# Nanobody variants against a Tenacibaculum STAS domain-containing protein

The surface our nanobody covers is one face of a helix and a neighbouring N-terminal strand, on a STAS domain-containing protein from Tenacibaculum. Every structure here, and every verdict on whether a change helps or harms binding, is computed rather than measured.

Here is the target: MALQITEKNGVFYLHGKINTSTVIPFTTHFEYMITQNKKVTINIDHVIEIDRDGLKAMKKLTYIASENHKVFLIIGYGCKDIYDDFNSSQVA

And here is the starting nanobody: EVQLVESGGGLVQPGRSLTLSCAASGSISSIDLMGWYRQAPGKQRELVAAIVGRVTSYADSVKGRFTISRDNAKNSIYLQMNSLRPEDTALYYCARFDTSSLATVYWGQGTQVTVSS

Co-folded model of the target and the binder:
């Protein structure tokens, strides 16, 4: 399954995977959306996999938004991989 | 339906440069997400560069060596490939993505790049 995006009221709902195979078009698309909007919100409730490349991309997008005085907001409770990584970061 | 035609491939020695071109049969706009794939024999297809507007992204394997660009007036995108290595040998394809699924919707026939001594 690739990555599907639907937009509703300014929120981008993601379905599928954010991994090595999808990360380049994912990053390119949302970096562009950041240039066009003050705030970009993605909902990851239905993202079933986010690997190390996907996590790096999300951190990069947040950083890019902040540097340009914009907001990249990630909402929802995605797959276990994101949850486990955030818990590890808080412990270390 | 948009057709994509790649050109500019060839045989080159390691360390040299090539520029690939991709001409679209229909209009492309700054909001179209476009990219370059490559596929070496026996390998999986790999997206090496993507562009929308002035925003670009690259695979780690080509970052710093390859540059994607767009000329909307010419309905074209380009891939400047510098410091070519034998592992860059592949059939290179221009692609357009569906922005709602980020899946590749259109492919060209490809242009062969061969890097060898």
């Amino acid at each position: 399954m690739a990555l599907q995006i639907t937009e509703k009221n300014g929120v981008f709902y993601l379905h599928g995977k954010i991994n090595t195979s999808t990360v380049i078009p994912f990053t390119t698309h949302f970096e562009y959306m950041i240039t066009q909007n003050k705030k970009v919100t993605i909902n990851i409730d239905h993202v079933i996999e986010i690997d190390r490349d996907g996590l790096k991309a999300m951190k990069k997008l947040t950083y890019i938004a902040s540097e340009n005085h914009k907001v990249f907001l990630i909402i929802g409770y995605g797959c276990k991989d994101i949850y486990d990584d955030f818990n590890s970061s808080q412990v270390a | 339906e948009v057709q994509l035609v790649e050109s500019g491939g060839g045989l080159v020695q390691p360390g040299r440069s090539l520029t690939l071109s991709c001409a679209a049969s229909g209009s492309i706009s700054s909001i179209d997400l476009m990219g370059w794939y490559r596929q070496a024999p026996g390998k999986q297809r790999e997206l090496v560069a993507a562009i929308v507007g002035r925003v670009t992204s690259y695979a780690d394997s080509v970052k710093g060596r390859f540059t994607i660009s767009r000329d909307n007036a010419k309905n074209s995108i380009y891939l400047q490939m510098n410091s070519l290595r034998p592992e860059d040998t592949a059939l290179y394809y221009c692609a357009r993505f569906d922005t709602s699924s980020l899946a590749t919707v259109y492919w060209g026939q490809g242009t062969q790049v061969t890097v060898s001594s």

Numbering runs sequentially along each chain, without an antibody scheme. The target helix, from I24 to Y32, meets the binder's I31 and L33 in CDR1, framework L47, and A50, V52, V55 and S57 in CDR2. In CDR3, F97 rests on the helix, S100 hydrogen-bonds to the strand, and L102 reaches both. Each round changes the best binder so far, which we call the parent.

Round 1. We begin with V52Y, where valine lies against target T28 and Y32. The variant ranks lower. It has no reliable pose, so we can only suspect that a bulky ring fits poorly beside the helix.

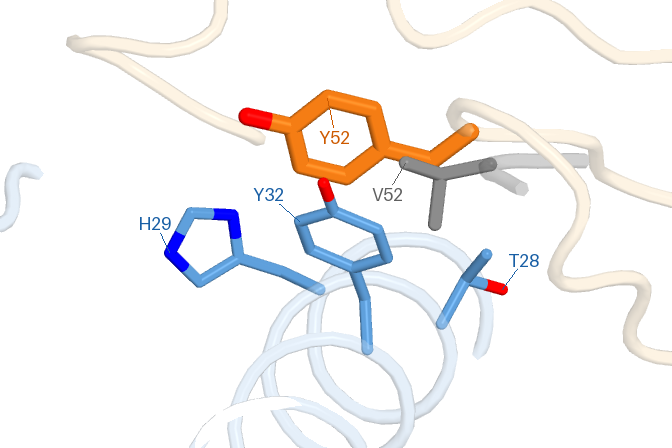
V52Y beside target T28, H29 and Y32, with the old side chain gray, the new one orange and target residues blue. Each close-up shows one of several predicted models, with close polar atoms joined by dashes; some don't hold up in repeat predictions, and the text doesn't count them.

Round 2. S57A+S100G replaces two serines, the first hydrogen-bonded to target T28, the second paired through its backbone with target I5. Predicted affinity decreases sharply. The binder's placement becomes uncertain; the missing hydroxyl, a floppier CDR3, or both could be responsible.

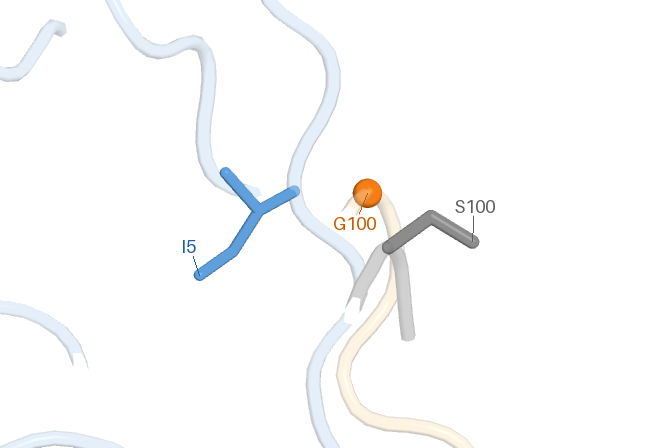
S100G beside target I5.

Round 3. In F97W+S101Q, the phenylalanine sits on target P25, while the serine only grazes target L3, Q4 and I5. This is a poorer predicted binder. No convincing complex emerges, and either larger side chain might crowd the interface.

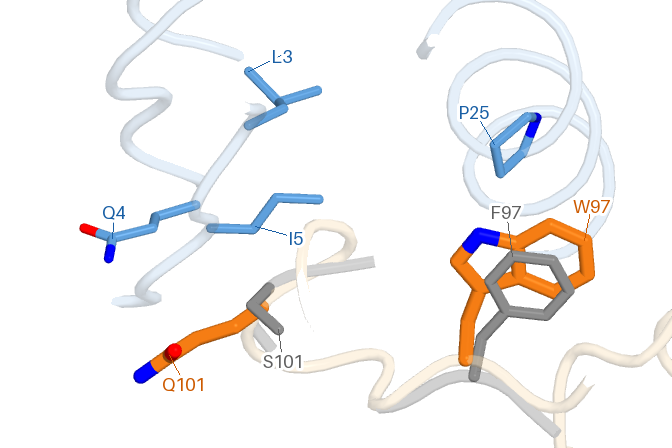
F97W+S101Q with target L3, Q4, I5 and P25.

Round 4. V52K+A103Y changes the valine on target T28 and Y32, and a CDR3 alanine with no steady partner. The pair is predicted to improve binding and gives us a new parent. K52 lies along target H29 and Y32, Y103 reaches target M1 and A2, and L102 gains packing and a backbone hydrogen bond with target L3. Lysine's slender chain may suit those rings, but we cannot separate the two contributions.

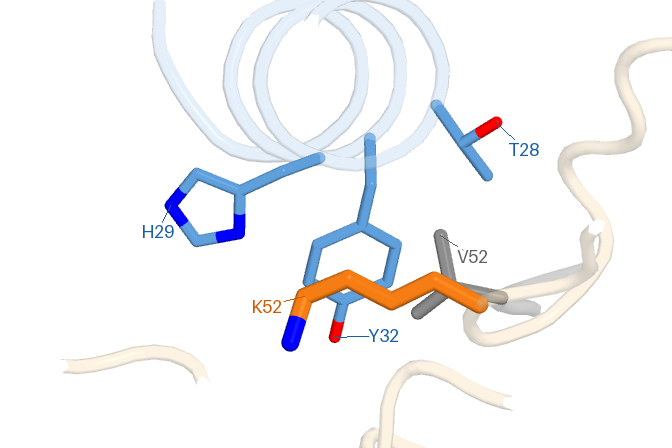
V52K with target T28, H29 and Y32.

Round 5. Next is T99R, at a CDR3 threonine that brushes target I5 and H29. The predicted effect is negative. Arginine finds no lasting partner. K52 gains a hydrogen bond to target H29, but binder D60 now sits near target D53, and their like charges may repel.

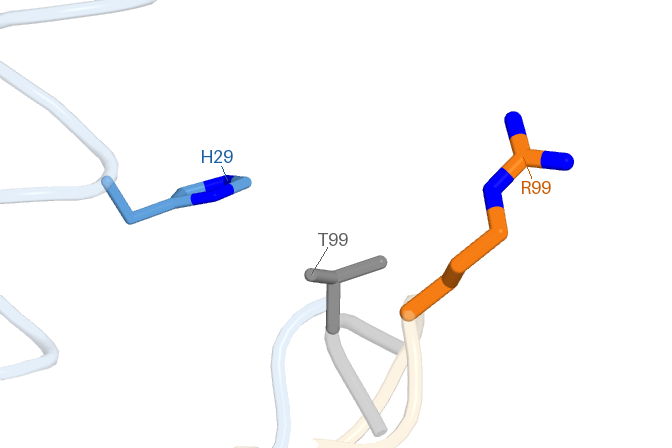
T99R near target H29.

Round 6. A50S+K52H alters the alanine against target T28 and the lysine along target H29 and Y32. It ranks far lower, with no dependable pose. Perhaps a hydroxyl is costly to bury, or histidine cannot follow lysine's path.

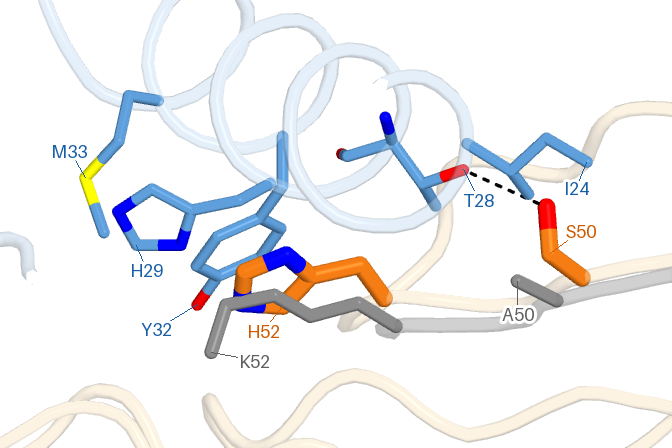
A50S+K52H with target I24, T28, H29, Y32 and M33.

Round 7. A50Y+S101M replaces that same alanine on target T28, and the serine skimming target L3 and Q4. We get a much poorer predicted binder. Its position is unresolved; tyrosine plausibly lacks room against the helix, though methionine may contribute.

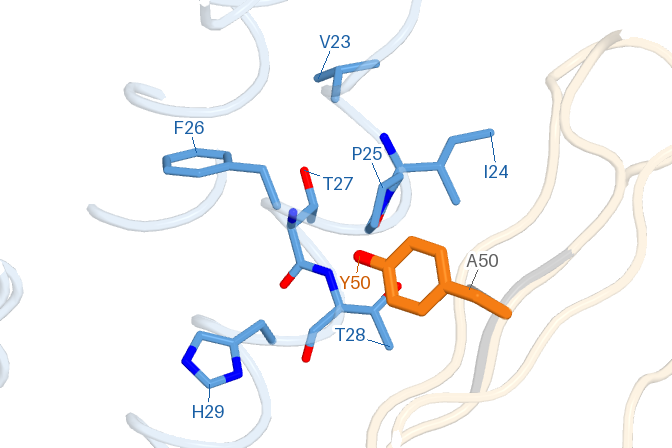
A50Y laid onto the parent's pose, with target V23 through H29.

Round 8. Consider L102W+T104S. The leucine touches target L3 and P25 and shares a backbone hydrogen bond with L3; the CDR3 threonine has no regular contact. Predicted affinity decreases. W102 covers target L3, I5, P25 and F26, T99 meets target H29, and S104 stays unengaged. However, the backbone bonds from binder positions 100 and 102 disappear, suggesting that extra packing does not repay disturbed strand pairing.

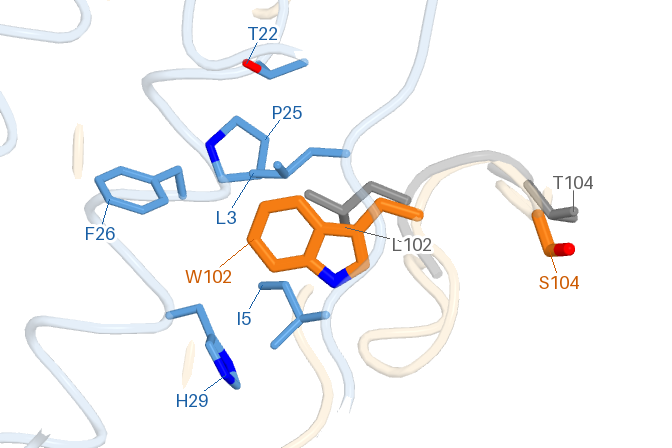
L102W+T104S with target L3, I5, T22, P25, F26 and H29.

Round 9. T104V changes only that threonine, which has no steady hold on the target. The variant ranks higher and becomes the parent. Valine makes no steady contact either, and L102 loses its backbone bond to target L3, so the contacts do not explain the gain.

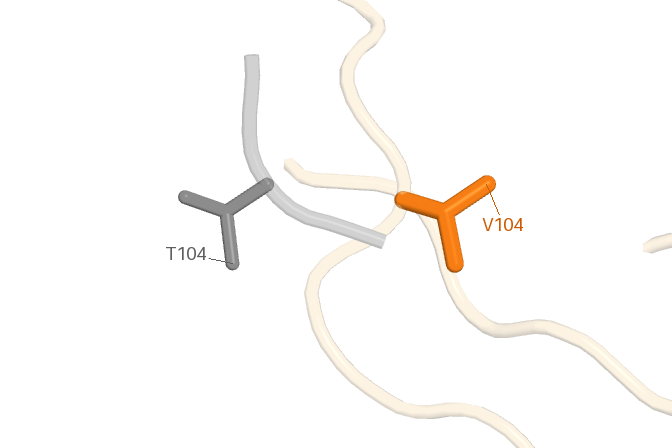
T104V, with the old binder laid onto the new pose and no target residue close enough to draw.

Round 10. V55T+S100G takes the valine against target T28, E31 and Y32, and the serine backbone-bonded to target I5. The combination is predicted to impair binding. T55 keeps the same neighbours, but G100 loses the bond and merely brushes target I5 and T6. Glycine may loosen the loop, although added polarity at 55 could also matter.

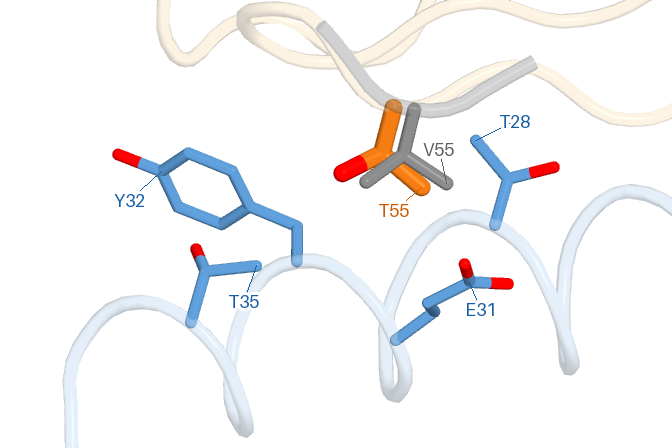
V55T with target T28, E31, Y32 and T35.

Round 11. Now F97R, replacing the ring on target P25. The predicted effect is strongly negative, and no trustworthy pose remains. Aromatic rings stack well on proline, and a flexible, charged chain is probably a poor substitute.

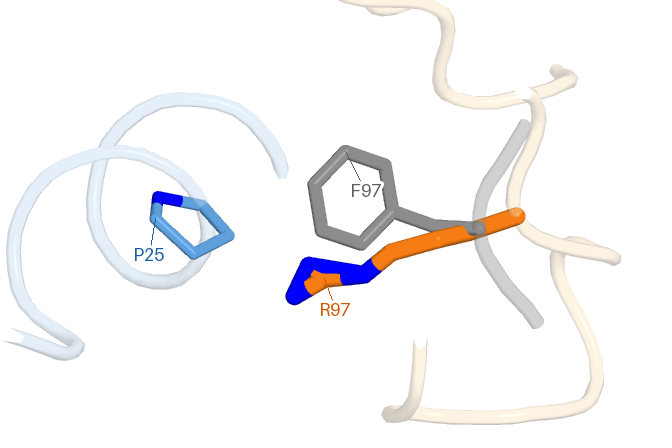
F97R laid onto the parent's pose, beside target P25.

Round 12. F97W+L102I changes the ring on target P25 and the leucine, which in this parent nestles among target L3, I5, P25, F26 and H29. Predicted affinity decreases greatly. W97 still meets P25, and I102 makes a backbone bond to target L3 but loses F26 and H29. Isoleucine's earlier branching may limit its reach, though tryptophan could share the cost.

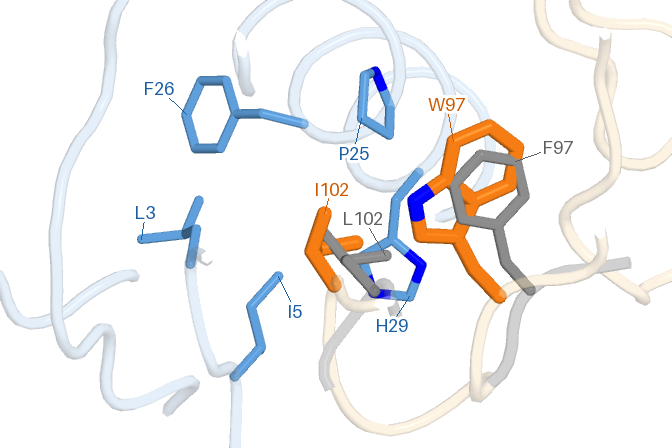
F97W+L102I with target L3, I5, P25, F26 and H29.

Round 13. With Y58S+F97Y, we change a CDR2 tyrosine that grazes target I24 and the phenylalanine on target P25. The result ranks lower. Both contacts persist, leaving the decline unexplained; removing one ring or adding a hydroxyl to the other might unsettle the binder itself.

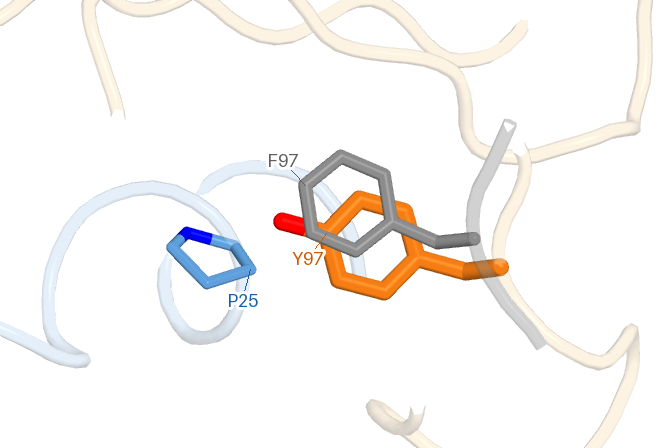
F97Y beside target P25.

Round 14. L33F replaces the CDR1 leucine resting on target P25 and T28. It is a poorer predicted binder. Phenylalanine adds target H29 to those contacts, but binder I31 loses target Y32, so the larger ring may displace its own loop.

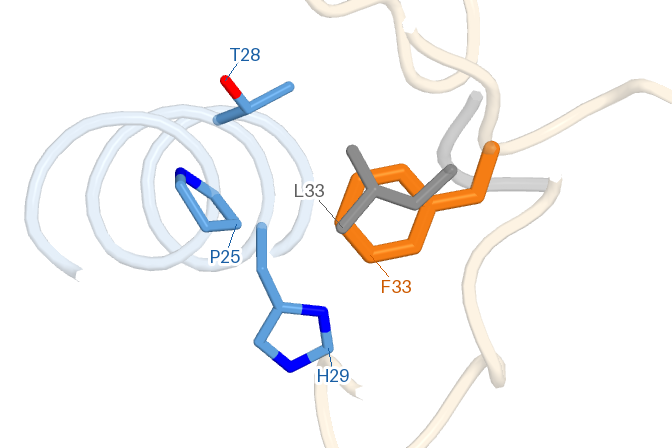
L33F with target P25, T28 and H29.

Round 15. L102G changes the leucine touching target L3, I5, P25, F26 and H29. This is predicted to impair binding severely. The complex cannot be placed reliably, probably because glycine leaves nothing to bridge strand and helix and makes the loop more flexible.

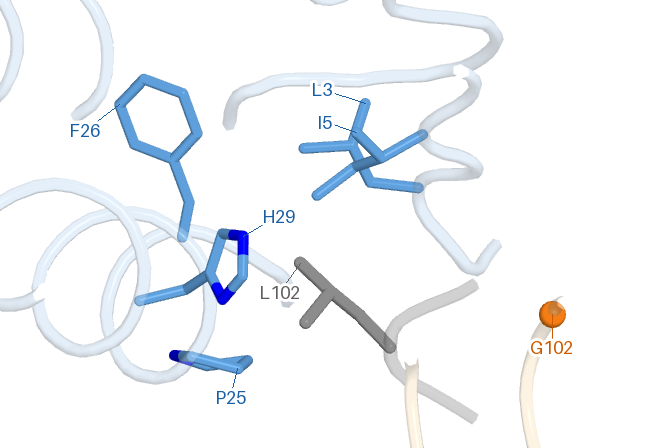
L102G laid onto the parent's pose, with target L3, I5, P25, F26 and H29.

Round 16. F97W+L102Y revisits the ring on target P25 and the leucine between the target's strand and helix. It ranks much lower, without a clear binding arrangement. Two enlarged side chains may be too much around the same proline.

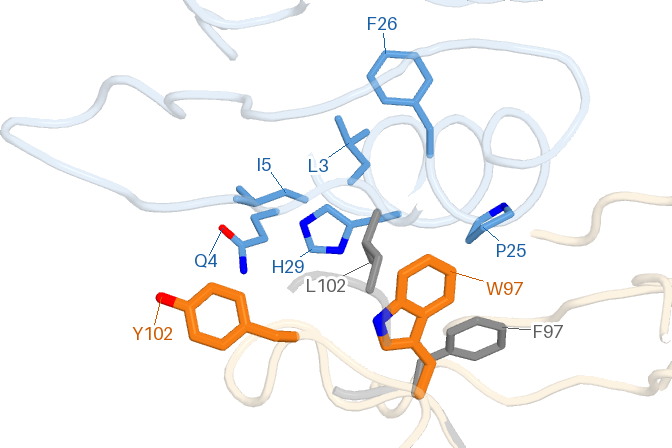
F97W+L102Y laid onto the parent's pose, with target L3, Q4, I5, P25, F26 and H29.

Round 17. In S57T+Y103E, the serine hydrogen-bonds to target T28 and the tyrosine touches target A2. Predicted affinity increases, and both changes carry forward. T57 keeps the bond and adds packing against target I24 and T27, while E103 contacts target M1. Threonine's extra methyl group is a plausible reason, but glutamate could matter too.

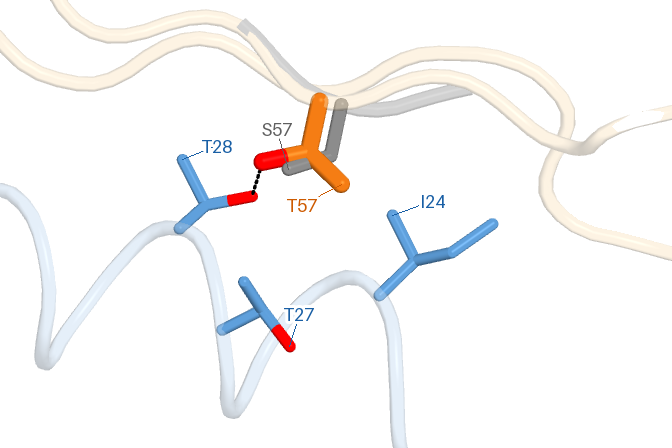
S57T with target I24, T27 and T28.

Round 18. G53I changes a CDR2 glycine in glancing contact with target Y32. We obtain a far poorer predicted binder. Isoleucine now presses on Y32, while binder I31 loses it. The new side chain may displace I31, or the turn may need glycine's backbone freedom.

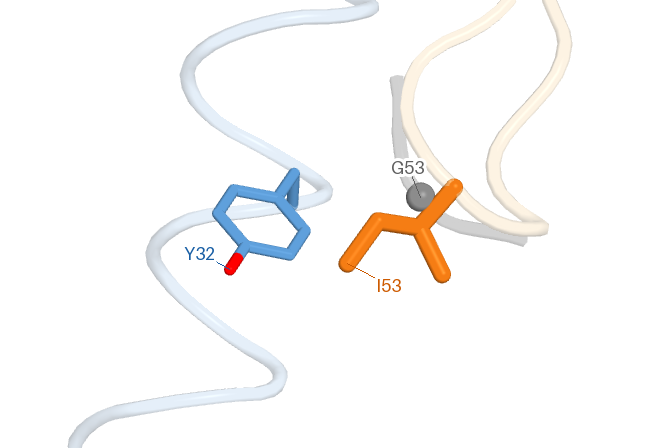
G53I beside target Y32.

Round 19. K52R+L102R replaces the lysine, which lies on target H29 and Y32 and hydrogen-bonds to H29, and the leucine spanning the target's strand and helix. Predicted affinity decreases steeply. There is no credible pose to inspect; charge in leucine's largely nonpolar site is a likely problem, though neither change is tested alone.

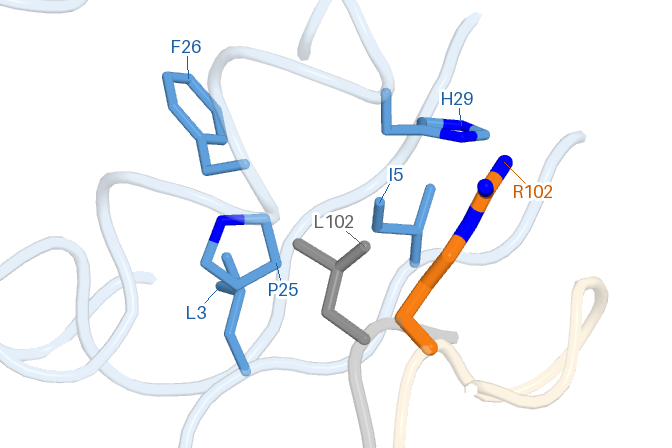
L102R laid onto the parent's pose, with target L3, I5, P25, F26 and H29.

The best design overall is therefore the one from round 17, which differs from the start by V52K+S57T+A103E+T104V. It ranks far higher than the start, and its interface is predicted with confidence.

Here is its sequence: EVQLVESGGGLVQPGRSLTLSCAASGSISSIDLMGWYRQAPGKQRELVAAIKGRVTTYADSVKGRFTISRDNAKNSIYLQMNSLRPEDTALYYCARFDTSSLEVVYWGQGTQVTVSS

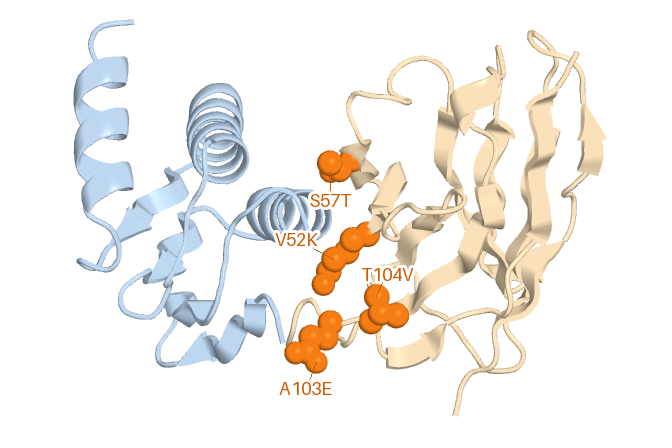
The final complex, with the target pale blue, the binder pale orange and side chains that differ from the start as orange spheres.

So what does this target want? In CDR3, the predictions favor phenylalanine at 97 on target P25, leucine at 102 between strand and helix, and serine at 100, backbone-paired with target I5. Valine at 104 is favored too, without steady contact.

Along the helix, they favor nonpolar packing from binder I31, L33, L47, A50 and V55, with glycine at 53. Lysine at 52 lies along target H29 and Y32, threonine at 57 hydrogen-bonds to target T28, and glutamate at 103 touches target M1, although each of these three is supported only as part of a pair.

The predictions argue against charge at 97, stripping the side chain from 102, aromatic rings at 33 or 52, and bulk at 53. Paired changes also caution against enlarging 50, 97 or 102, or putting glycine at 100. Above all, they warn against gaining a contact at the expense of binder I31's hold on target Y32 or the backbone bond to target I5.